Client: The target is a DUF5615 domain-containing protein from Pseudomonadota: MHLLIDAQLPPALCGWFAERGLIATHVSTELGGQTPDAIIAAHVERHGMILVTKDDDFLLRHPPVKSRLLWFRCGNISNRGLRIWLDVRWPMIAERLDQGDRVIEAR

The starting binder is this nanobody: QLQLVESGGGLVQAGGSMRLSCAASRNIFLYEMGWHRQAPGKQRELVAKIDYGGAEYADSVKGRFTISRDNTKNTVYLQMNSLKVEDTAVYYCAATLIATGREYWGQGTQVTVSS

Predicted starting complex, target first:
């Protein structure tokens, strides 16, 4: 289970996921920080990865077929606020990841 | 639901070795995996457990038993060495979803150690 964290989310999330037993890399280090969404989508499809994004339109533009999507509906928040936001929601997110859900929307 | 199937049990002489396997029906990345055992007339007890922080063992099996996992096969193992008659029990595989505490259990495999 390999997560790719979108450029709009902080690289520190790689460590946050690693503390929970998941392999995560950031787009900035794996592909480059200005990689177009279509290239990111093709990359996660090829490798069967889970894309982590807060982009409201990514699902509509690039519906996953062989990949999965973890969609954060968190809006504009600080890195500290994001960590708190995720800590509250992690049990639900973990349950959906475990169940193999193609699209996981966290509100 | 996560399904767990134990195998590898049977009859073994005291001082012998045996390896138990627990095959999971899907990936176990998010789980603490464990082995428990229940001897006749006794309560079920933890034998060993493993997560990302490492393995823990019951005092009675330390140095003799080793728990390991192969995430590519969704399988957990219990290597049992220097077996004693007191190790005779039904061995159960357990999985606990770390984030929620939800538990899943296998049906068990019999281990019988003869002197």
């Amino acid at each position: 289970m390999h997560l790719l964290i979108d450029a709009q989310l902080p690289p520190a999330l790689c460590g946050w996921f690693a503390e929970r037993g998941l392999i995560a890399t950031h787009v900035s280090t794996e592909l480059g920080g200005q990689t177009p969404d279509a290239i990111i989508a093709a990359h996660v499809e090829r490798h069967g990865m889970i894309l982590v994004t807060k982009d409201d339109d990514f699902l509509l533009r690039h519906p996953p077929v062989k990949s999965r999507l973890l969609w954060f509906r968190c809006g504009n928040i600080s890195n500290r606020g994001l960590r708190i936001w995720l800590d509250v929601r992690w049990p639900m997110i973990a349950e959906r990841l475990d169940q193999g859900d193609r699209v996981i929307e966290a509100r | 639901q996560l399904q767990l199937v134990e195998s590898g049990g049977g009859l073994v002489q005291a001082g012998g070795s045996m390896r138990l396997s627990c095959a999971a029906s899907r990936n176990i990345f998010l789980y603490e995996m464990g082995w428990h055992r229940q001897a006749p007339g006794k309560q079920r007890e933890l034998v060993a457990k493993i997560d990302y922080g490492g393995a823990e063992y019951a005092d009675s099996v330390k140095g003799r038993f080793t728990i390991s996992r192969d995430n590519t096969k969704n399988t957990v193992y219990l290597q049992m060495n220097s077996l004693k008659v007191e190790d005779t029990a039904v061995y159960y595989c357990a999985a606990t979803l770390i984030a929620t505490g939800r538990e899943y259990w296998g049906q068990g495999t019999q281990v019988t150690v003869s002197s």

Where does it sit?

Consultant: On a mostly helical patch involving target Met1, Arg20 to Leu22, and the helix carrying Pro91 and Asp98. From the binder's CDR1 loop, Arg26 and Tyr31 engage target Asp98, while Phe29 and Leu30 make hydrophobic contacts. Tyr52 in CDR2 rests against target Arg20 and Gly21, and CDR3 covers target Pro91 and Glu95. Numbering is sequential along each chain, not an antibody scheme. All structures and binding effects here are computed, with no binder made or measured.

Client: What happens with binder tyrosine 52 to phenylalanine plus threonine 100 to asparagine?

Consultant: Predicted affinity decreases sharply. Originally Tyr52 lies against target Arg20 and Gly21, and Thr100 in CDR3 against target Pro91. The variant has no reliable placement, and this pair alone cannot show which substitution is responsible.

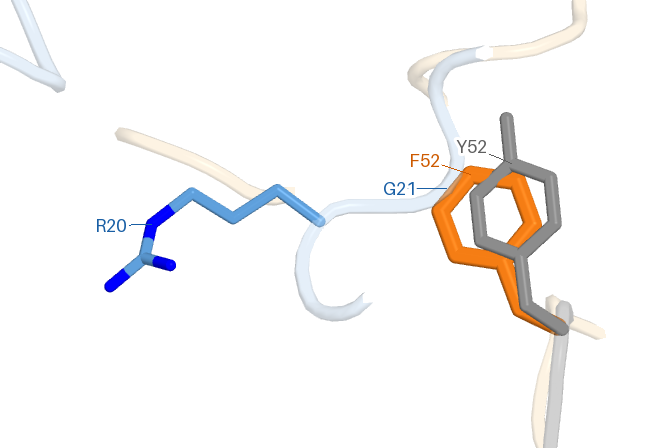
Tyrosine 52 to phenylalanine near target Arg20 and Gly21, with the old side chain gray, the new one orange and target residues blue. Each close-up shows one of several predicted models, with close polar atoms joined by dashes; the text goes by what most predictions agree on, which may be fewer bonds.

Client: And tyrosine 52 to phenylalanine alone?

Consultant: It is predicted to be harmless, with no real gain. Phenylalanine keeps the ring against target Arg20 and Gly21, suggesting the hydroxyl is dispensable here. The starting design remains the running best.

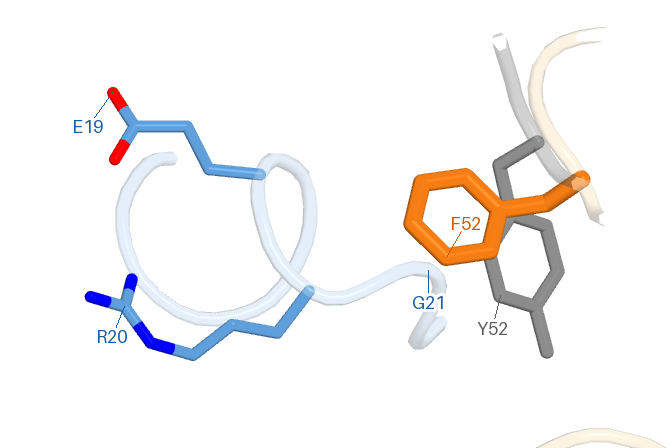
Tyrosine 52 to phenylalanine beside target Glu19, Arg20 and Gly21.

Client: What about threonine 100 to asparagine alone?

Consultant: Computed binding goes down, and the pose is uncertain. Threonine's methyl group probably suits the nonpolar ring of target Pro91 better than an amide does. This may explain part of the double variant's larger loss.

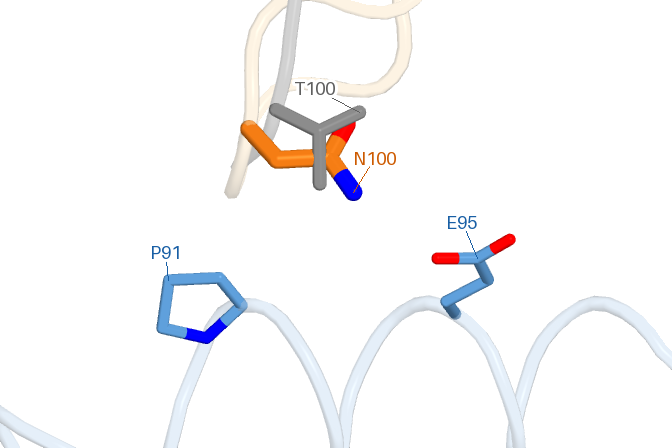
Threonine 100 to asparagine near target Pro91 and Glu95.

Client: How does leucine 30 to tyrosine fare in CDR1?

Consultant: It comes out far behind in the prediction. Leu30 nestles against target Leu22, Leu97 and Asp98, a largely hydrophobic spot. Tyrosine may be too bulky and polar for it, although the variant's contacts cannot be read with confidence.

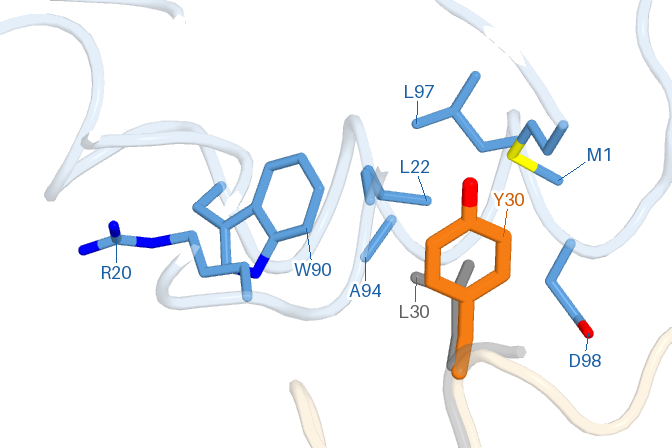
Leucine 30 to tyrosine, overlaid on the earlier pose, among target Leu22, Leu97 and Asp98.

Client: Next door, tyrosine 31 to leucine?

Consultant: That is predicted to be very harmful. Tyr31 both leans on target Asp98 and hydrogen-bonds to it. No dependable pose emerges, but leucine's side chain cannot form that bond, which is a likely cause.

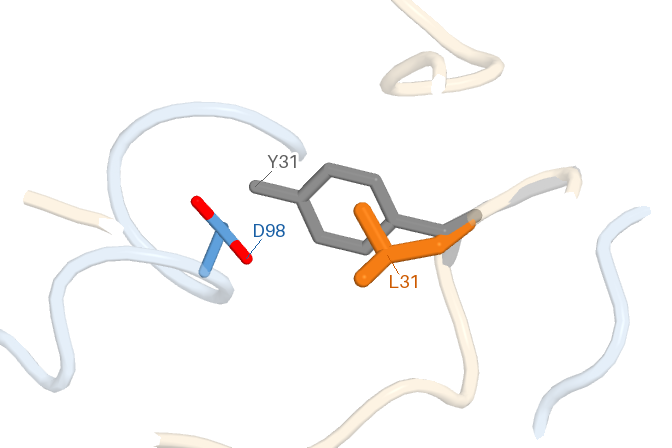
Tyrosine 31 to leucine, superimposed on the earlier pose, beside target Asp98.

Client: Suppose asparagine 27 to phenylalanine comes with leucine 30 to valine?

Consultant: Computed binding drops steeply, leaving the binder's placement unresolved. In the running best, Asn27 only grazes target Met1, whereas Leu30 meets target Leu22 and Leu97. Valine might fall short of those leucines, or the new ring might disturb CDR1; the effects cannot be separated.

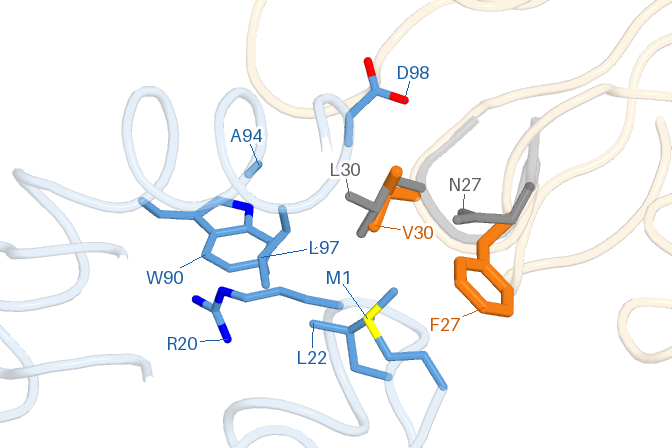
Asparagine 27 to phenylalanine and leucine 30 to valine, with target Met1, Leu22, Leu97 and Asp98.

Client: What does arginine 26 to alanine do?

Consultant: Predicted affinity decreases greatly. Arg26 forms a salt bridge with target Asp98 and a hydrogen bond to its backbone. Alanine's methyl group offers neither charge nor reach, so CDR1 probably loses an anchor. The variant yields no trustworthy pose.

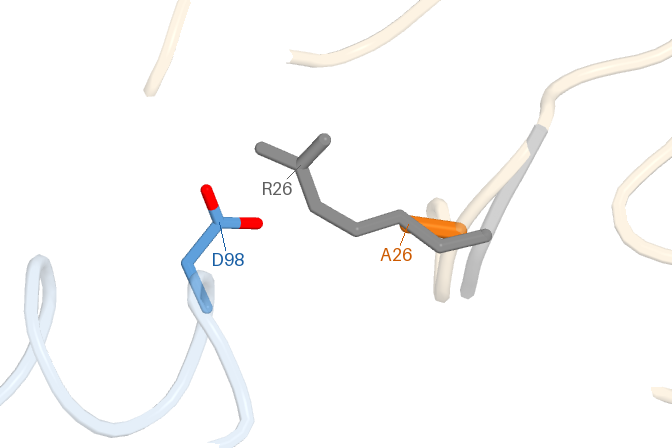
Arginine 26 to alanine, overlaid on the earlier pose, near target Asp98.

Client: And tyrosine 31 to serine?

Consultant: This variant comes out behind in the prediction, with its contacts uncertain. Serine retains a hydroxyl but is presumably too short to reproduce tyrosine's hydrogen bond and packing with target Asp98.

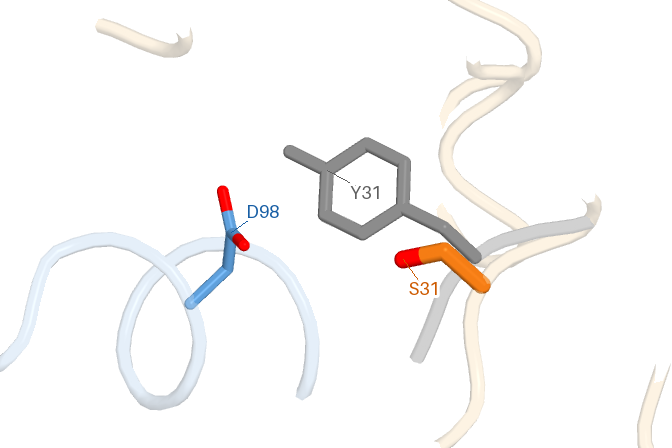
Tyrosine 31 to serine, placed on the earlier pose, beside target Asp98.

Client: What about phenylalanine 29 to valine?

Consultant: Predicted affinity increases greatly, and this variant becomes the running best. Both side chains rest against target Met1, so the contacts do not explain the gain. A smaller, branched residue may let CDR1 settle more comfortably.

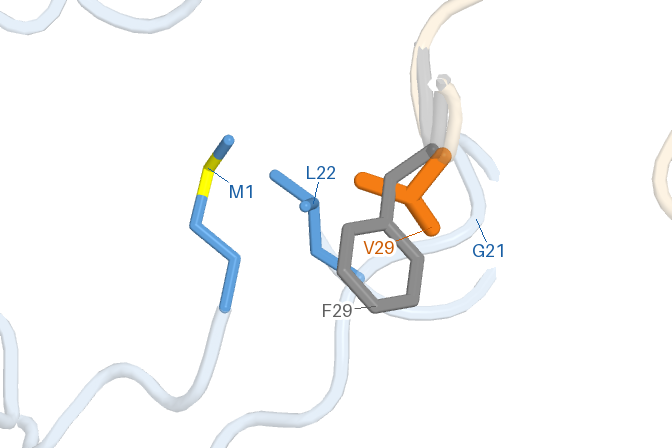
Phenylalanine 29 to valine near target Met1, Gly21 and Leu22.

Client: With Val29 in place, how does glycine 53 to lysine do?

Consultant: It is predicted to be helpful and joins Val29 in the running best. This CDR2 glycine has no consistent target contact, while lysine just brushes target Glu19. Attraction between their opposite charges may contribute. Meanwhile, binder Val29 loses its contact with target Met1.

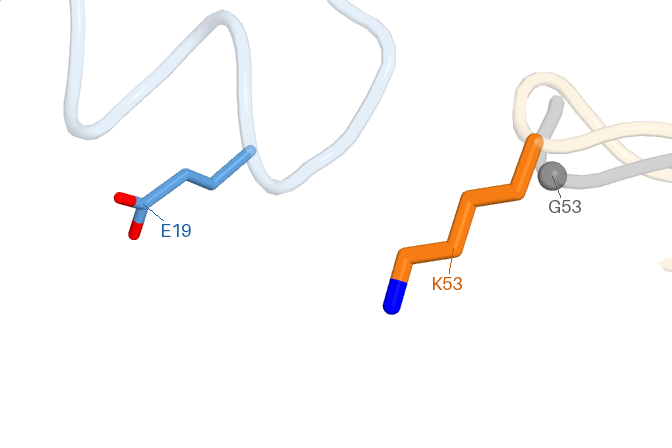
Glycine 53 to lysine near target Glu19.

Client: In CDR3, alanine 99 to glutamine?

Consultant: Computed binding goes down a long way. Ala99 sits against target Trp90. Glutamine keeps that contact and adds target Ala94, but binder Leu30 loses its own contact with Trp90. The longer, polar side chain may disturb a close hydrophobic fit, so touching more residues need not help.

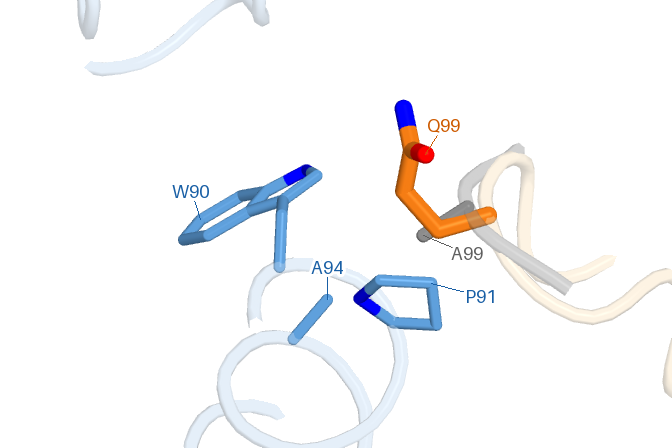
Alanine 99 to glutamine beside target Trp90, Pro91 and Ala94.

Client: How about tyrosine 31 to asparagine?

Consultant: Predicted affinity decreases. Asparagine still hydrogen-bonds to target Asp98 but lacks the ring's packing against it. A new hydrogen bond from binder Thr100 to target Glu95 apparently fails to compensate. This suggests tyrosine contributes through its shape as well as its hydroxyl.

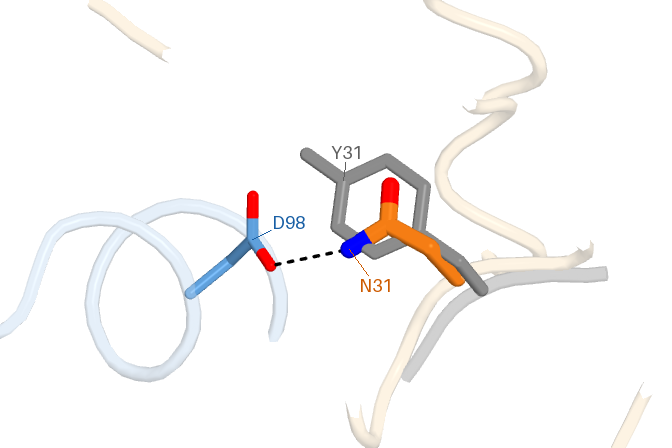
Tyrosine 31 to asparagine next to target Asp98.

Client: And lysine 53 to arginine?

Consultant: Computed binding is essentially unchanged, so Lys53 stays. Arginine gives up the faint contact with target Glu19, and binder Leu30 loses contact with target Ala94. The tie would fit a general benefit from positive charge here, without any specific pairing.

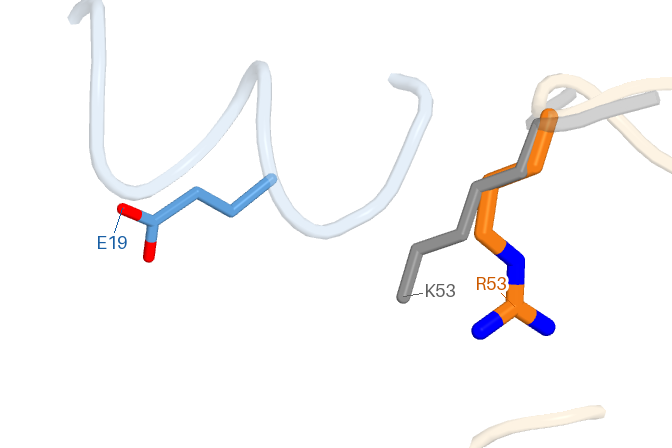
Lysine 53 to arginine, shown with target Glu19.

Client: What follows from the binder's leucine 97 to histidine?

Consultant: It falls far behind in the prediction. This CDR3 leucine lies against target Glu95, plausibly along the nonpolar stem of that side chain. A flat, more polar histidine may fit poorly there, though the variant's pose is too uncertain to tell.

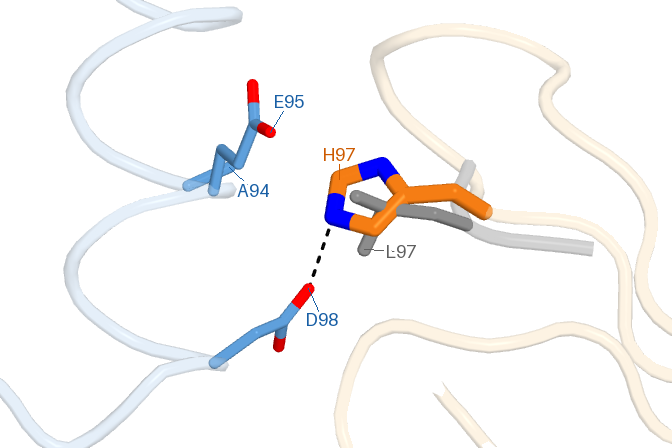
Binder leucine 97 to histidine near target Ala94, Glu95 and Asp98.

Client: What about threonine 100 to tyrosine?

Consultant: The substitution is predicted to be strongly harmful, and no convincing pose remains. In the running best, Thr100 fits against target Pro91 and Glu95. With asparagine also unfavorable, this position seems to prefer threonine's compact, branched shape.

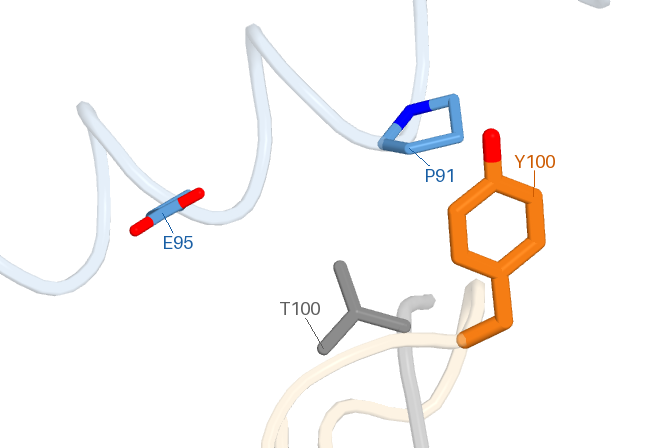
Threonine 100 to tyrosine beside target Pro91 and Glu95.

Client: Suppose tyrosine 52 to histidine is paired with the binder's isoleucine 98 to leucine?

Consultant: The pair comes out ahead in the prediction, and both enter the running best. Like Tyr52 in the preceding design, histidine hydrogen-bonds to the backbone of target Glu19 and lies across Glu19, Arg20 and Gly21. Neither residue at binder position 98, in CDR3, touches the target consistently, and binder Leu30 loses contact with target Ala94. These contacts leave the gain unexplained, and neither substitution can take sole credit.

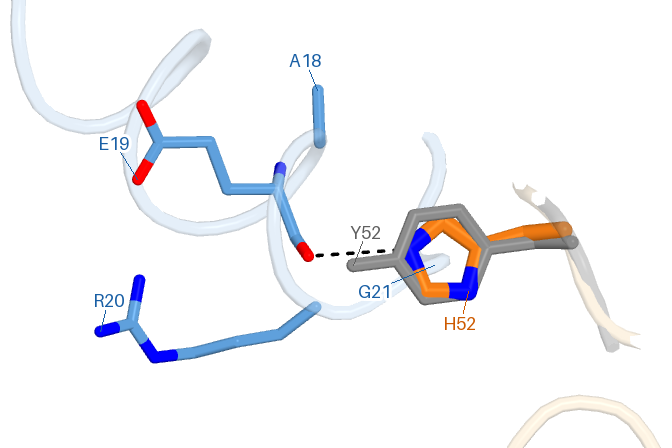
Tyrosine 52 to histidine alongside target Ala18, Glu19, Arg20 and Gly21.

Client: From there, histidine 52 to aspartate?

Consultant: Predicted affinity decreases sharply. Aspartate keeps only the contact with target Gly21, although binder Lys53 picks up a hydrogen bond to the backbone of target Glu19. Losing the ring probably costs packing, and a negative charge near Glu19 may add repulsion.

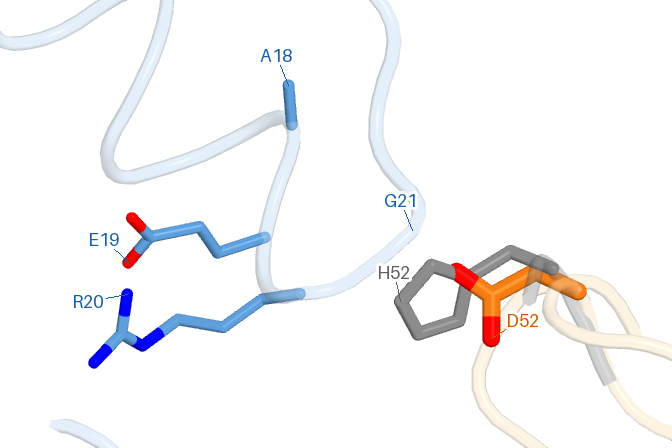
Histidine 52 to aspartate near target Glu19, Arg20 and Gly21.

Client: And histidine 52 to phenylalanine with the binder's leucine 98 to proline?

Consultant: Computed binding goes down heavily. Phenylalanine still covers target Glu19, Arg20 and Gly21 but loses the backbone hydrogen bond. Proline, like leucine, makes no lasting target contact, yet could distort CDR3. Phenylalanine's earlier tie with tyrosine casts suspicion on proline, but that comparison involves a different background, so the cause stays open.

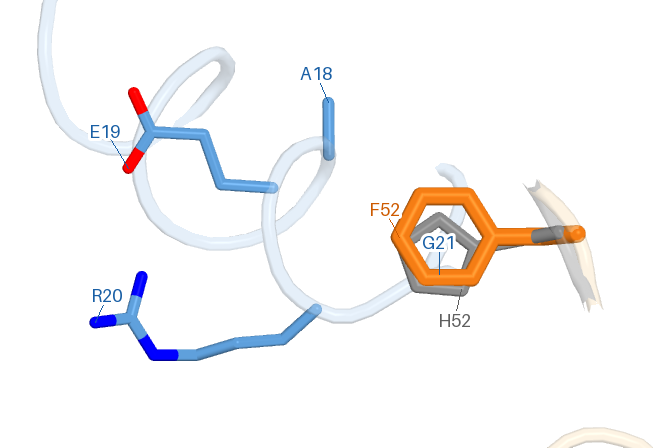
Histidine 52 to phenylalanine beside target Glu19, Arg20 and Gly21.

Client: How does tyrosine 31 to asparagine fare in the current running best?

Consultant: Here it is predicted to be very harmful. Tyrosine's hydrogen bond and packing give way to a glancing contact with target Asp98. Binder Arg26 gains packing against Asp98 and binder Leu30 against target Ala94, while binder His52 loses its packing against target Glu19. Asparagine's failure to keep the hydrogen bond this time may explain the larger penalty.

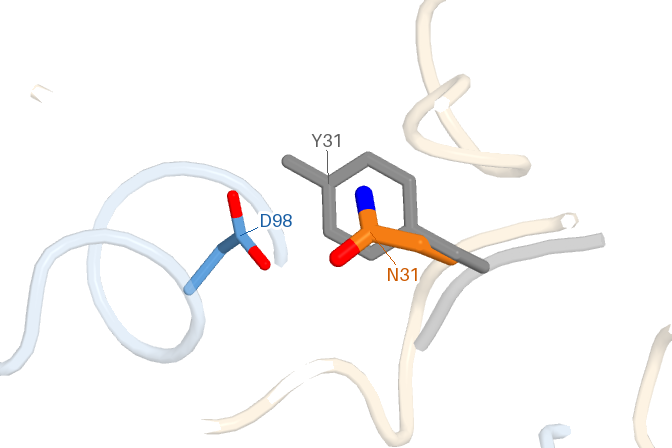
Tyrosine 31 to asparagine, shown with target Asp98.

Client: Which design is best overall?

Consultant: The one combining phenylalanine 29 to valine, tyrosine 52 to histidine, glycine 53 to lysine and isoleucine 98 to leucine. It comes out far ahead of the start in the prediction, with a confidently modelled interface.

Its sequence is: QLQLVESGGGLVQAGGSMRLSCAASRNIVLYEMGWHRQAPGKQRELVAKIDHKGAEYADSVKGRFTISRDNTKNTVYLQMNSLKVEDTAVYYCAATLLATGREYWGQGTQVTVSS

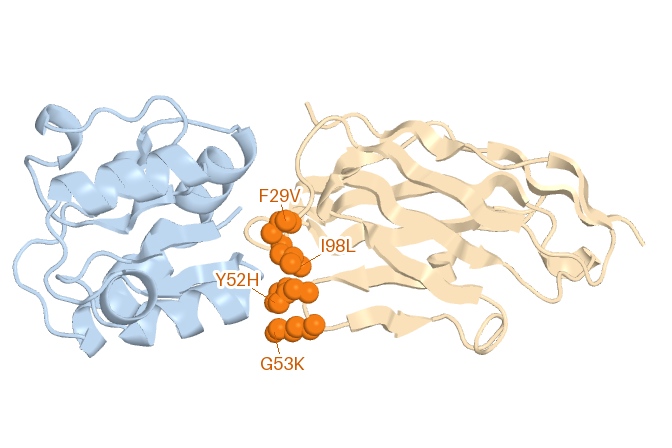
The whole final complex, with the target pale blue, the binder pale orange and side chains that differ from the start as orange spheres.

Client: So what does this target want from a binder?

Consultant: In CDR1, the predictions favor holding target Asp98 with both a long, positive Arg26 and an aromatic, hydrogen-bonding Tyr31. Beside them, Leu30 supplies a medium-sized hydrophobic side chain against target Leu22, Trp90 and Leu97. Valine is preferred to phenylalanine at binder position 29.

In CDR2, they favor a ring at position 52 across target Glu19 to Gly21, with histidine also bonding to the backbone in the best design. Lysine or arginine suits position 53.

In CDR3, they favor a small Ala99 against target Trp90 and a compact Thr100 against target Pro91 and Glu95. Binder Leu97 packs against that same glutamate, while binder Arg102 forms a salt bridge with it, though no variant probes that bridge.

The predictions argue against removing the binder's Arg26 or replacing Tyr31 with smaller residues. They also disfavor bulkier side chains at binder positions 30, 99 and 100, aspartate at 52, histidine at 97 and, less certainly, proline at 98.